# Nanobody variants against an Actinomycetes NTP pyrophosphohydrolase

The target is an Actinomycetes protein annotated as a zinc-finger-containing, probably nucleic-acid-binding NTP pyrophosphohydrolase, possibly represented here by one domain.

Target sequence: MSTEPVSRLAAPRVAAGAIIVRESSVLLVRPTYKDHWDIPGGYVEIGESPADACRREIREELGITVRDLRFAAVDWAPDRAGDKLLFLFAAPELDGVDVARLRFPDGELAEARYVRLPDLERYTVPRLVRRIRATVRVIDSGGFPIYLENGE

Starting nanobody, numbered sequentially along the chain: QVQLQESGGGLVQAGGSLRLSCAASGNTVGLALMGWYRQAPGKERELVASIFGIVGTNYADSVKGRFTISRDNAKNTVYLQMNSLKPEDTAVYYCAAMKLRFAMGIDPRLSDFDYWGQGTQVTVSS

This is the structural model for those sequences.
């Protein structure tokens, strides 16, 4: 007699991303297969922590190895595909990194660009804009990490 | 890059069952999330079920307990077992997939799945 797992428990997809800053700007990336800009990052895989996933994504997407990440925000942000939990890290070692030094070794990025905080709505979706701004405030103040829902 | 091909649709009597398949081909490395959407005539496309990895399932309320999504990573194939079908389930069913990367900017009002199939018709007669 076979049973499927009971699915009434929450099982969010988990993702992790990096907030990399220069003055009043944040590094955005343009994937070759998406309609809008994003931050470096992706889903957490089996056997890794959110911080490990963030380091892996930075290495794979930008060609840079980073050791130190600072947890800055967590965001409960379901989408049409279901529950989702996002971890956002500051990467101080990479703040102000020259875009010309970035490499896109896996070919999934077309471009990276520092975008001023007031201009974010021109590049990406409303809840990522809110999420980035809230997270940058935490990073700038040196305060405790924050809990968000849908970027608020 | 990634092509999705649905199969298994057709005409079925109310109360019957169908099993849809969606085979992924091409550059399939890093497909993390797969799912099924449906669109009835004159309606917007809606999520039916999604699966993250092989066990992270999510279902629309209208299909819970009747539909089961599953995935065979060795075959790059996702399945939708549809039981106790109702005329209201009549729709074109689309397979969708999303890569592991760049998941931080998804808009909840839009589907940000990266790839879509062409759809398969399911018709449930009363």

All structures are predicted, and every outcome is computed from the modelled interface rather than measured.

## The target's R80 loop and hydrophobic pocket

The first variant carries S111L in CDR3, where the serine only grazes target R80. It outperforms the starting design in silico and becomes the current lead. The leucine also makes only marginal contact with R80, so its own contacts do not explain the gain. Elsewhere, binder R101 now packs against target E57, while binder F102 loses target E108.

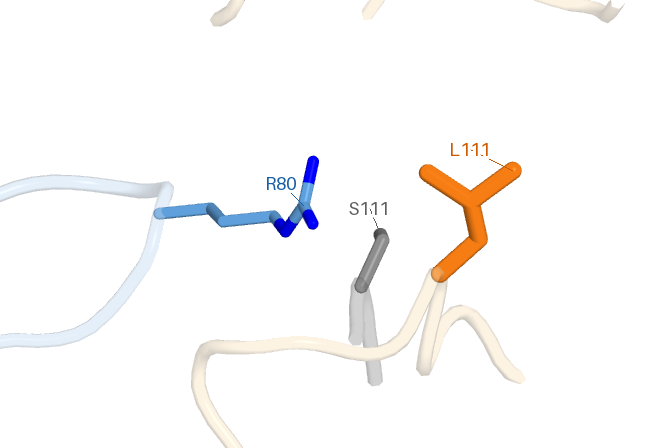
S111L beside target R80, with the old side chain in gray, the new one in orange and target residues in blue. In every panel, a dashed line is a polar contact in that particular model; some don't hold up in repeat predictions, and the text doesn't count them.

In CDR2, N58Q lengthens an asparagine that also sits at the edge of target R80. The computed result is about level with the current lead, and N58 stays. The glutamine hydrogen-bonds to the backbone of target A81, a peripheral contact that apparently adds little.

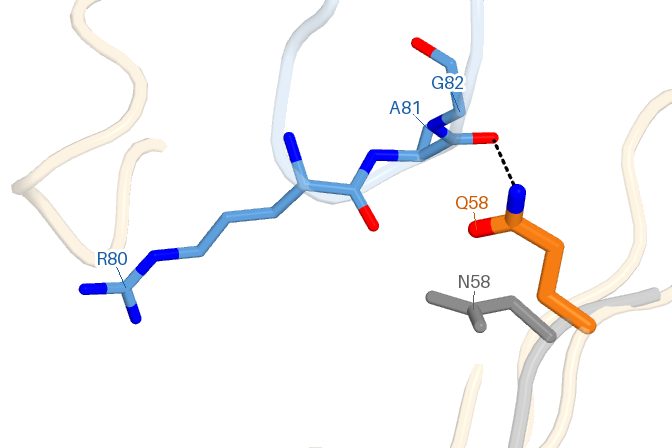
N58Q with target R80, A81 and G82.

M104F alters the CDR3 residue that fills a hydrophobic pocket formed by target A15, A16, G17, I39, L86 and L88, while its backbone hydrogen-bonds to target D38 and R131. This variant ties with the current lead in silico and is not kept. The phenylalanine retains those contacts and reaches target L128, so the pocket seems to have room for a ring. Small losses, including the backbone bond from binder P108 to target R80, may offset the extra packing.

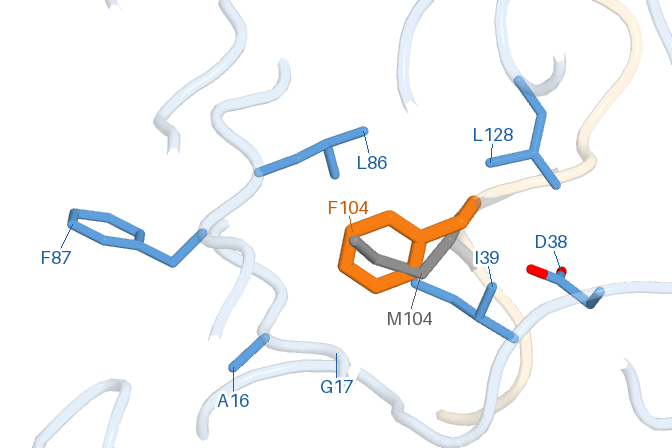
M104F among target A16, G17, D38, I39, L86, F87 and L128.

R109W replaces a CDR3 arginine whose backbone hydrogen-bonds to target R80. In silico, the variant underperforms the current lead and is dropped. The tryptophan packs on target A81, but the bond to R80 disappears, as does the backbone pairing of binder L100 with target Y43. The bulky ring probably shifts the loop away from contacts it already had.

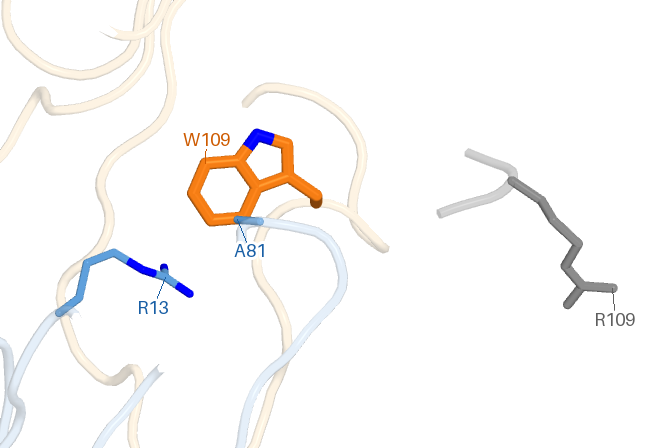
R109W with target R13 and A81, the old binder overlaid on the new pose.

G105S adds a side chain to a CDR3 glycine that bonds through its backbone to target D38. Performance in silico is essentially unchanged, and the glycine remains. The serine keeps that bond, adds a second to D38 and packs against it. However, binder R101 loses its salt bridge to target E61 and binder M104 loses target G17, which may cancel the benefit.

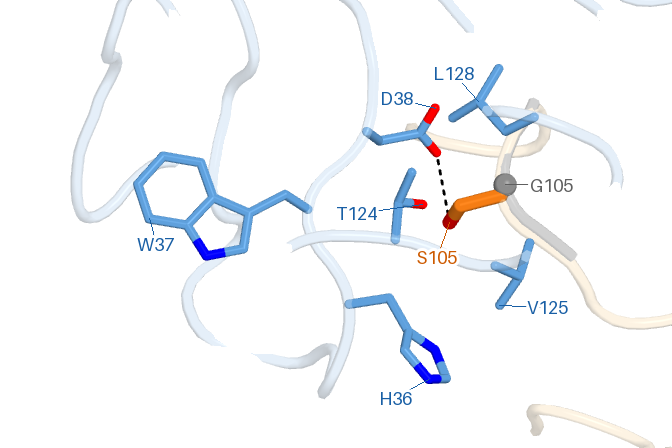
G105S near target H36, W37, D38 and V125.

## Target Y43 and the tip of CDR3

F52M and Y115S together remove two aromatic rings: F52 in CDR2 packs on target R13 and Y43, and Y115 in CDR3 packs on target Y33. The pair underperforms in silico and is discarded. No reliable pose emerges, so there are no new contacts to read. Lost ring packing is a plausible cause, but it cannot be assigned to either mutation.

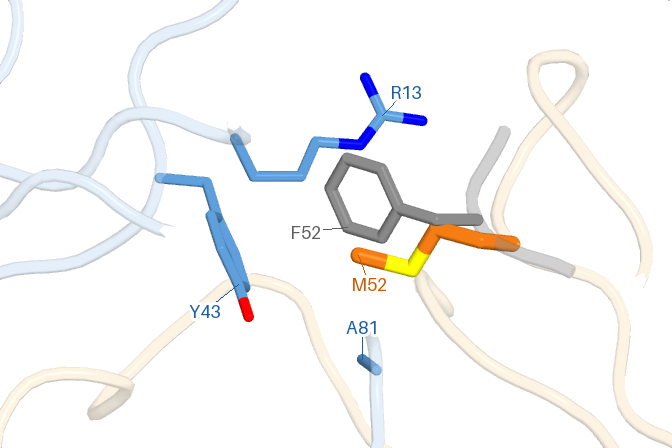
The F52M site with target R13, Y43 and A81.

M104I puts a branched side chain in place of the methionine lying in the target pocket between A15, I39 and L88. This variant also underperforms the current lead in silico and is set aside. The prediction settles on no dependable binding mode. Since both methionine and phenylalanine fit, hydrophobicity alone seems insufficient: isoleucine is shorter and branches next to the backbone, which may keep it from reaching into the pocket.

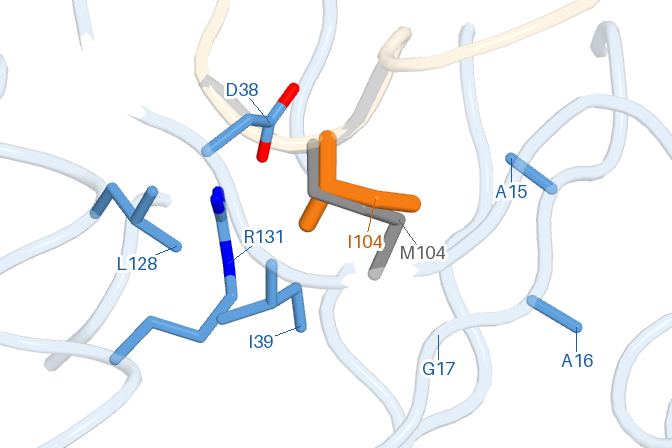
M104I with target A15, A16, G17, D38, I39, L128 and R131.

F102N changes a CDR3 residue that packs against target V29, P31, Y33, K34, D38, E61 and L109 and pairs its backbone with target G41. The current lead outperforms the variant in silico, so F102 stays. Again the complex cannot be modelled with confidence. A small polar amide presumably leaves much of the ring's site empty, which suggests that F102 anchors the loop.

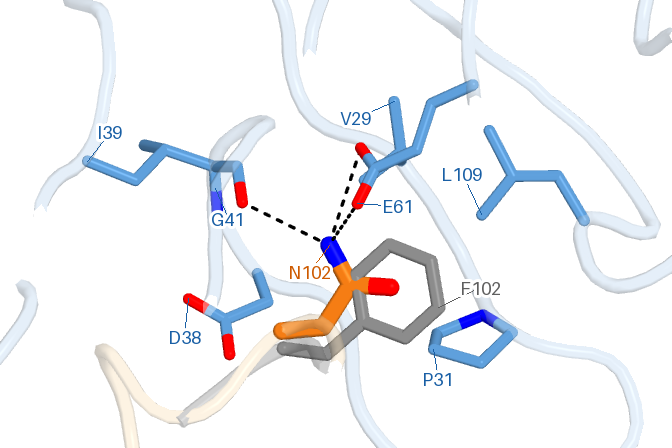
F102N among target V29, P31, D38, G41, E61 and L109.

L100N makes a similar swap at a CDR3 leucine that packs on target Y43 and forms a backbone hydrogen bond with it. Here the variant outperforms in silico and takes over as the current lead. The asparagine preserves both interactions. Binder A32 gains packing on Y43 and binder N58 bonds to the backbone of target A81, although binder R101 loses contacts with target E57 and E61. The cause is not clear from these changes, but a polar residue may suit a site that lies close to target E45.

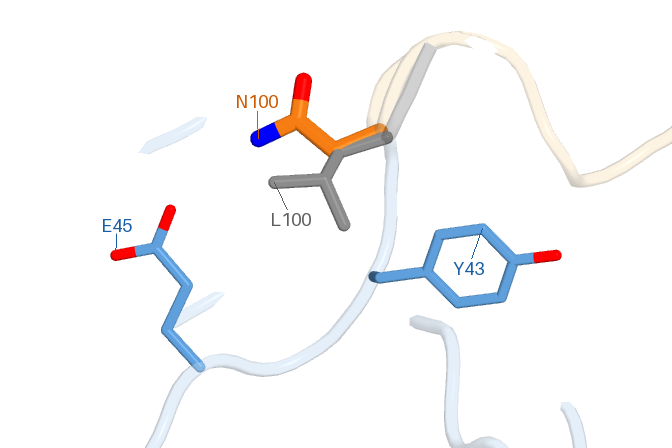
L100N beside target Y43 and E45.

## Around target R80 and R13

R109E reverses the charge of the CDR3 arginine whose contact with target R80 runs through its backbone. The mutation outperforms the current lead in silico and is carried forward with S111L and L100N. The glutamate packs on R80 and forms a salt bridge with it, and binder L47, in the framework, and N58 also engage R80. Charge complementarity is the likely reason, since neither arginine nor tryptophan can offer R80 an opposite charge.

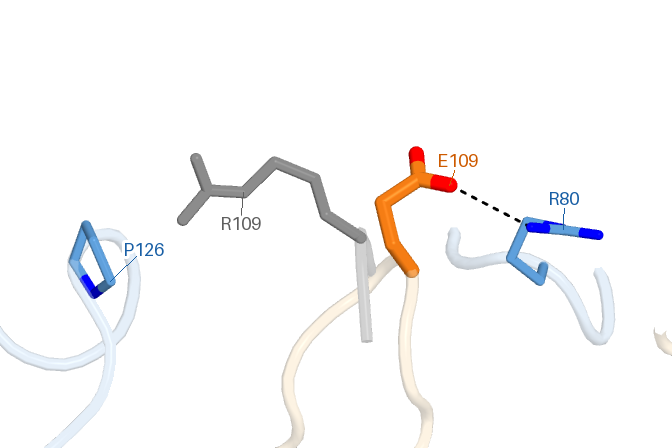
R109E with target R80 and P126.

L111G removes the CDR3 leucine side chain, which in the current lead packs on target D79 and R80. The result underperforms in silico, and L111 is retained. Glycine scarcely reaches R80, and binder N58 loses its contacts with target R80 and A81. Given that leucine also does better than serine, a sizeable side chain probably helps to seat this target loop, while glycine may also loosen CDR3.

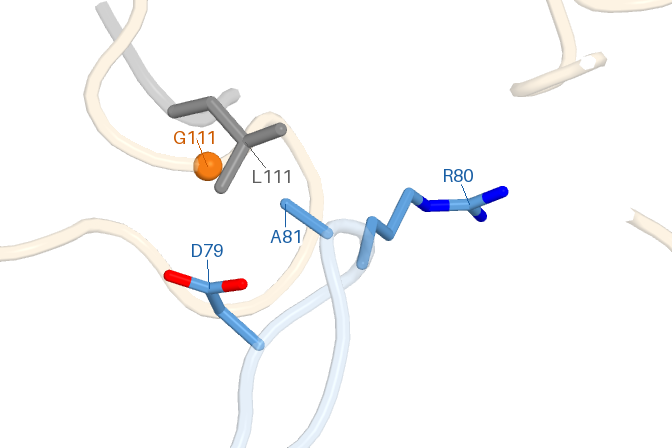
L111G with target D79, R80 and A81.

F52K introduces a positive charge at the CDR2 phenylalanine that rests on target R13 and Y43. It underperforms the current lead by a wide margin in silico and is rejected. The lysine still touches R13, bringing like charges together, and no longer packs on Y43. Binder A32 loses Y43 as well. Repulsion and the missing ring probably both contribute, and new salt bridges from binder K99 and R101 do not compensate.

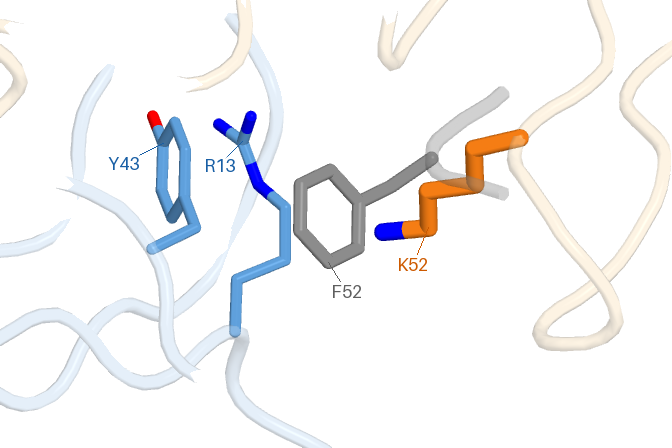
F52K beside target R13 and Y43.

The next variant combines L33D in CDR1 with A103T in CDR3. The leucine packs on target A81, while the alanine packs on target Y43 and bonds through its backbone to target K84. In silico the combination underperforms, and neither mutation is kept. The aspartate forms a salt bridge with target R13 and a hydrogen bond with Y43, and the threonine keeps the alanine's contacts. Binder L47, P108 and L111 each lose a contact with target D79 or R80. The new polar bonds may come at that loop's expense, though the two mutations cannot be separated.

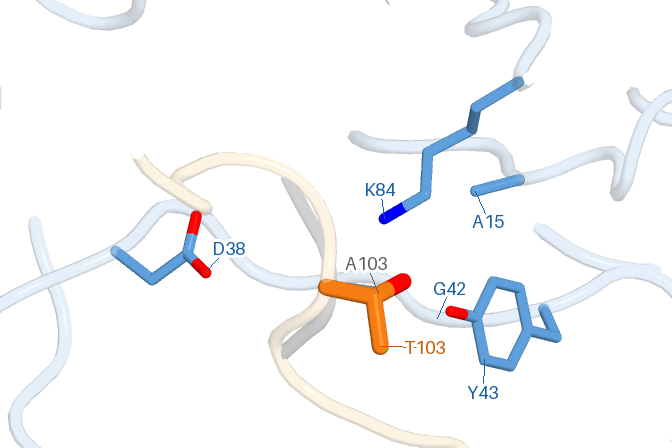
The A103T site with target A15, D38, G42, Y43 and K84.

## The flanks and center of the CDR3 interface

L111M is paired with Y115K, both in CDR3. The leucine packs on target D79 and R80, and the tyrosine now only brushes target Y33. This variant underperforms heavily in silico, leaving the current lead in place. The methionine keeps the leucine's partners, while the lysine makes no stable contact with the target. Such modest changes do not account for so large a drop, and neither mutation is tested alone.

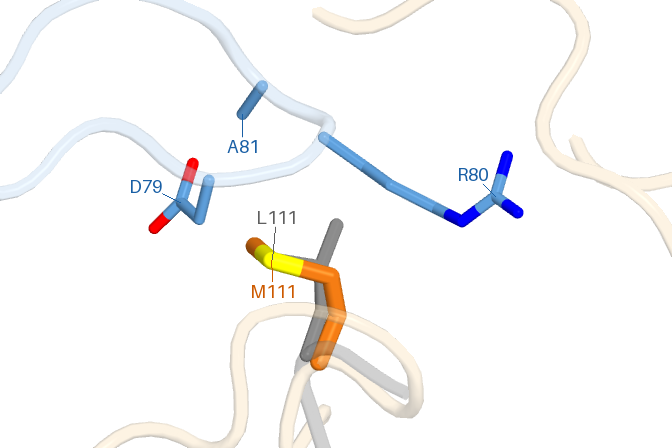
The L111M site with target D79, R80 and A81.

D107N and L111R make CDR3 more positive, replacing an aspartate that lightly touches target V125 and the leucine lying on target D79 and R80. The current lead outperforms this pair by a large margin in silico, and both are dropped. The asparagine packs on V125, but the arginine finds no lasting partner. Target R80 loses its salt bridge with binder E109 and its backbone bond with binder P108. Added positive charge probably sits poorly near target R80 and R127, although either mutation could be responsible.

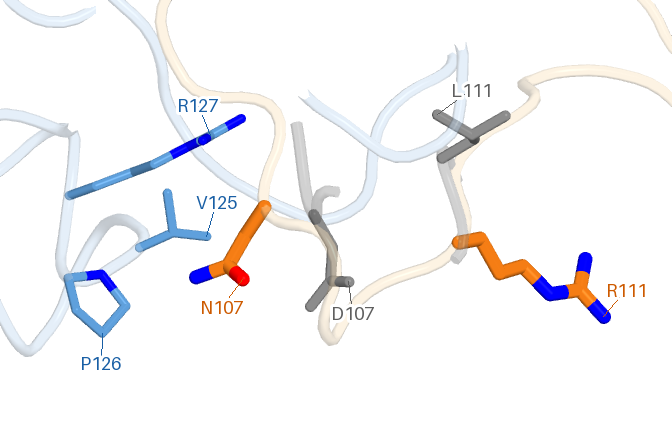
L111R and D107N with target V125, P126 and R127, the old binder overlaid on the new pose.

In CDR2, F52Y adds a hydroxyl to the ring on target R13 and Y43, while N58G removes a side chain that bonds to the backbone of target R80 and packs on A81. Together they underperform in silico and are not adopted. The tyrosine packs on the same residues as the phenylalanine, whereas the glycine has no consistent target contact. Losing the asparagine's contacts is the more visible explanation, but a cost from the hydroxyl cannot be excluded.

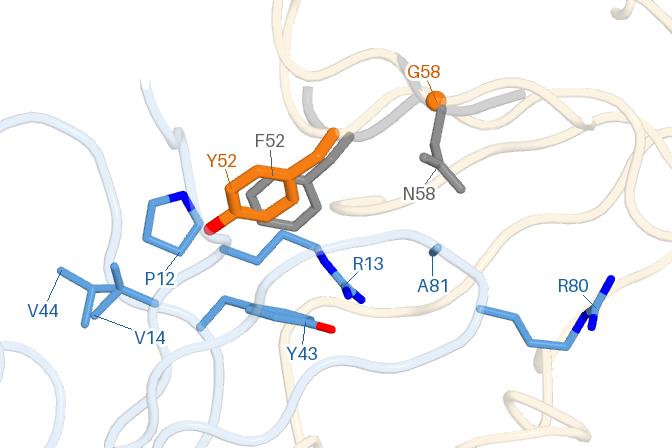
F52Y and N58G with target R13, Y43, R80 and A81.

D107Q changes only the CDR3 aspartate at the edge of target V125. The variant strongly underperforms the current lead in silico, so D107 stays. The glutamine packs on V125, yet binder L111 loses target D79 and R80, and binder D112 loses target H36. Both variants that neutralize position 107 fare badly, suggesting that the aspartate supports the loop's shape or complements nearby target R127 despite making little direct contact.

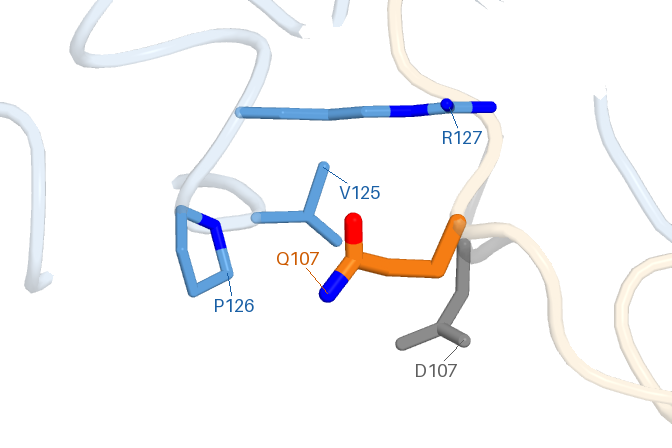
D107Q with target V125, P126 and R127.

A103V and M104F enlarge adjacent CDR3 residues: the alanine that touches target Y43 and K84, and the methionine in the hydrophobic pocket. This combination outperforms the current lead in silico and replaces it. The valine adds packing on K84. The phenylalanine keeps the methionine's contacts and also packs on target D38, G41 and L128, while binder R101 regains its salt bridge to target E61. Fuller packing is the likely reason. M104F alone makes no difference in an earlier lead, so the gain may depend on the valine, the pairing or the mutations acquired since.

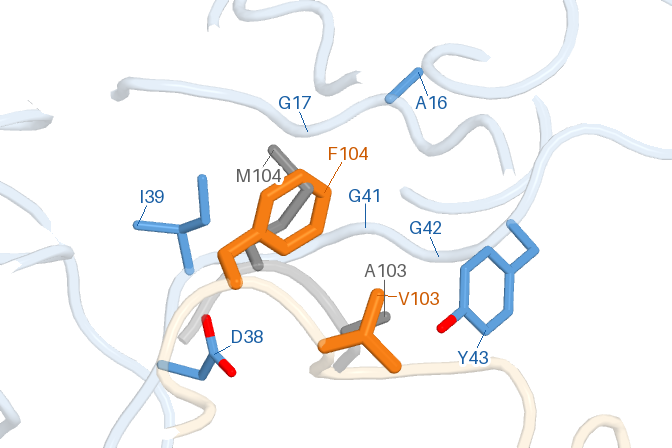
M104F and A103V with target A16, G17, D38, I39, G41, G42 and Y43.

## What the target wants from a binder

The best design overall carries L100N, A103V, M104F, R109E and S111L. It far outperforms the starting nanobody in silico, and its interface is predicted with confidence.

Final sequence: QVQLQESGGGLVQAGGSLRLSCAASGNTVGLALMGWYRQAPGKERELVASIFGIVGTNYADSVKGRFTISRDNAKNTVYLQMNSLKPEDTAVYYCAAMKNRFVFGIDPELLDFDYWGQGTQVTVSS

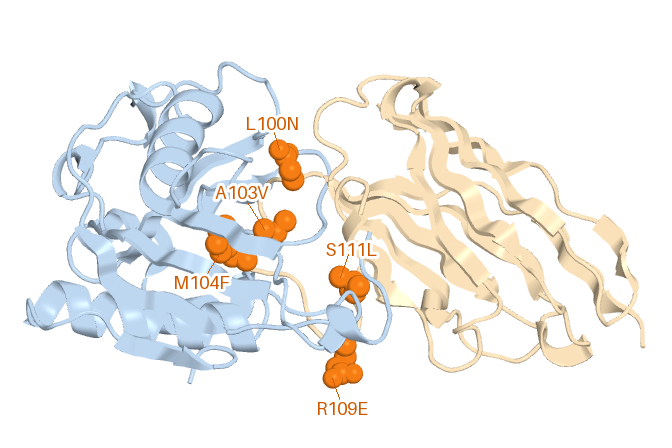
The final complex, with the target in pale blue, the binder in pale orange and side chains that differ from the start as orange spheres.

The predictions favor an interface carried mainly by CDR3. Binder position 102 suits an aromatic ring against target V29, P31 and L109, and position 104 suits methionine or phenylalanine in the pocket lined by target A15, I39, L86 and L88. Valine at 103 works alongside F104, and asparagine is preferred to leucine at 100. Binder R101, which is never varied, forms salt bridges with target E57, E60, E61, D106 and E108, while backbone hydrogen bonds tie the loop to target D38, G41, Y43 and K84.

Around this core, the models favor glutamate at binder position 109 to pair with target R80, leucine at 111 to pack on the same loop, aspartate at 107, and phenylalanine at 52 against target R13 and Y43. They disfavor positive charge facing target R13 or R80, asparagine at 102, isoleucine at 104, glutamine at 107, tryptophan at 109 and glycine at 111. An added hydrogen bond, as with Q58 or S105, does not by itself improve predicted binding.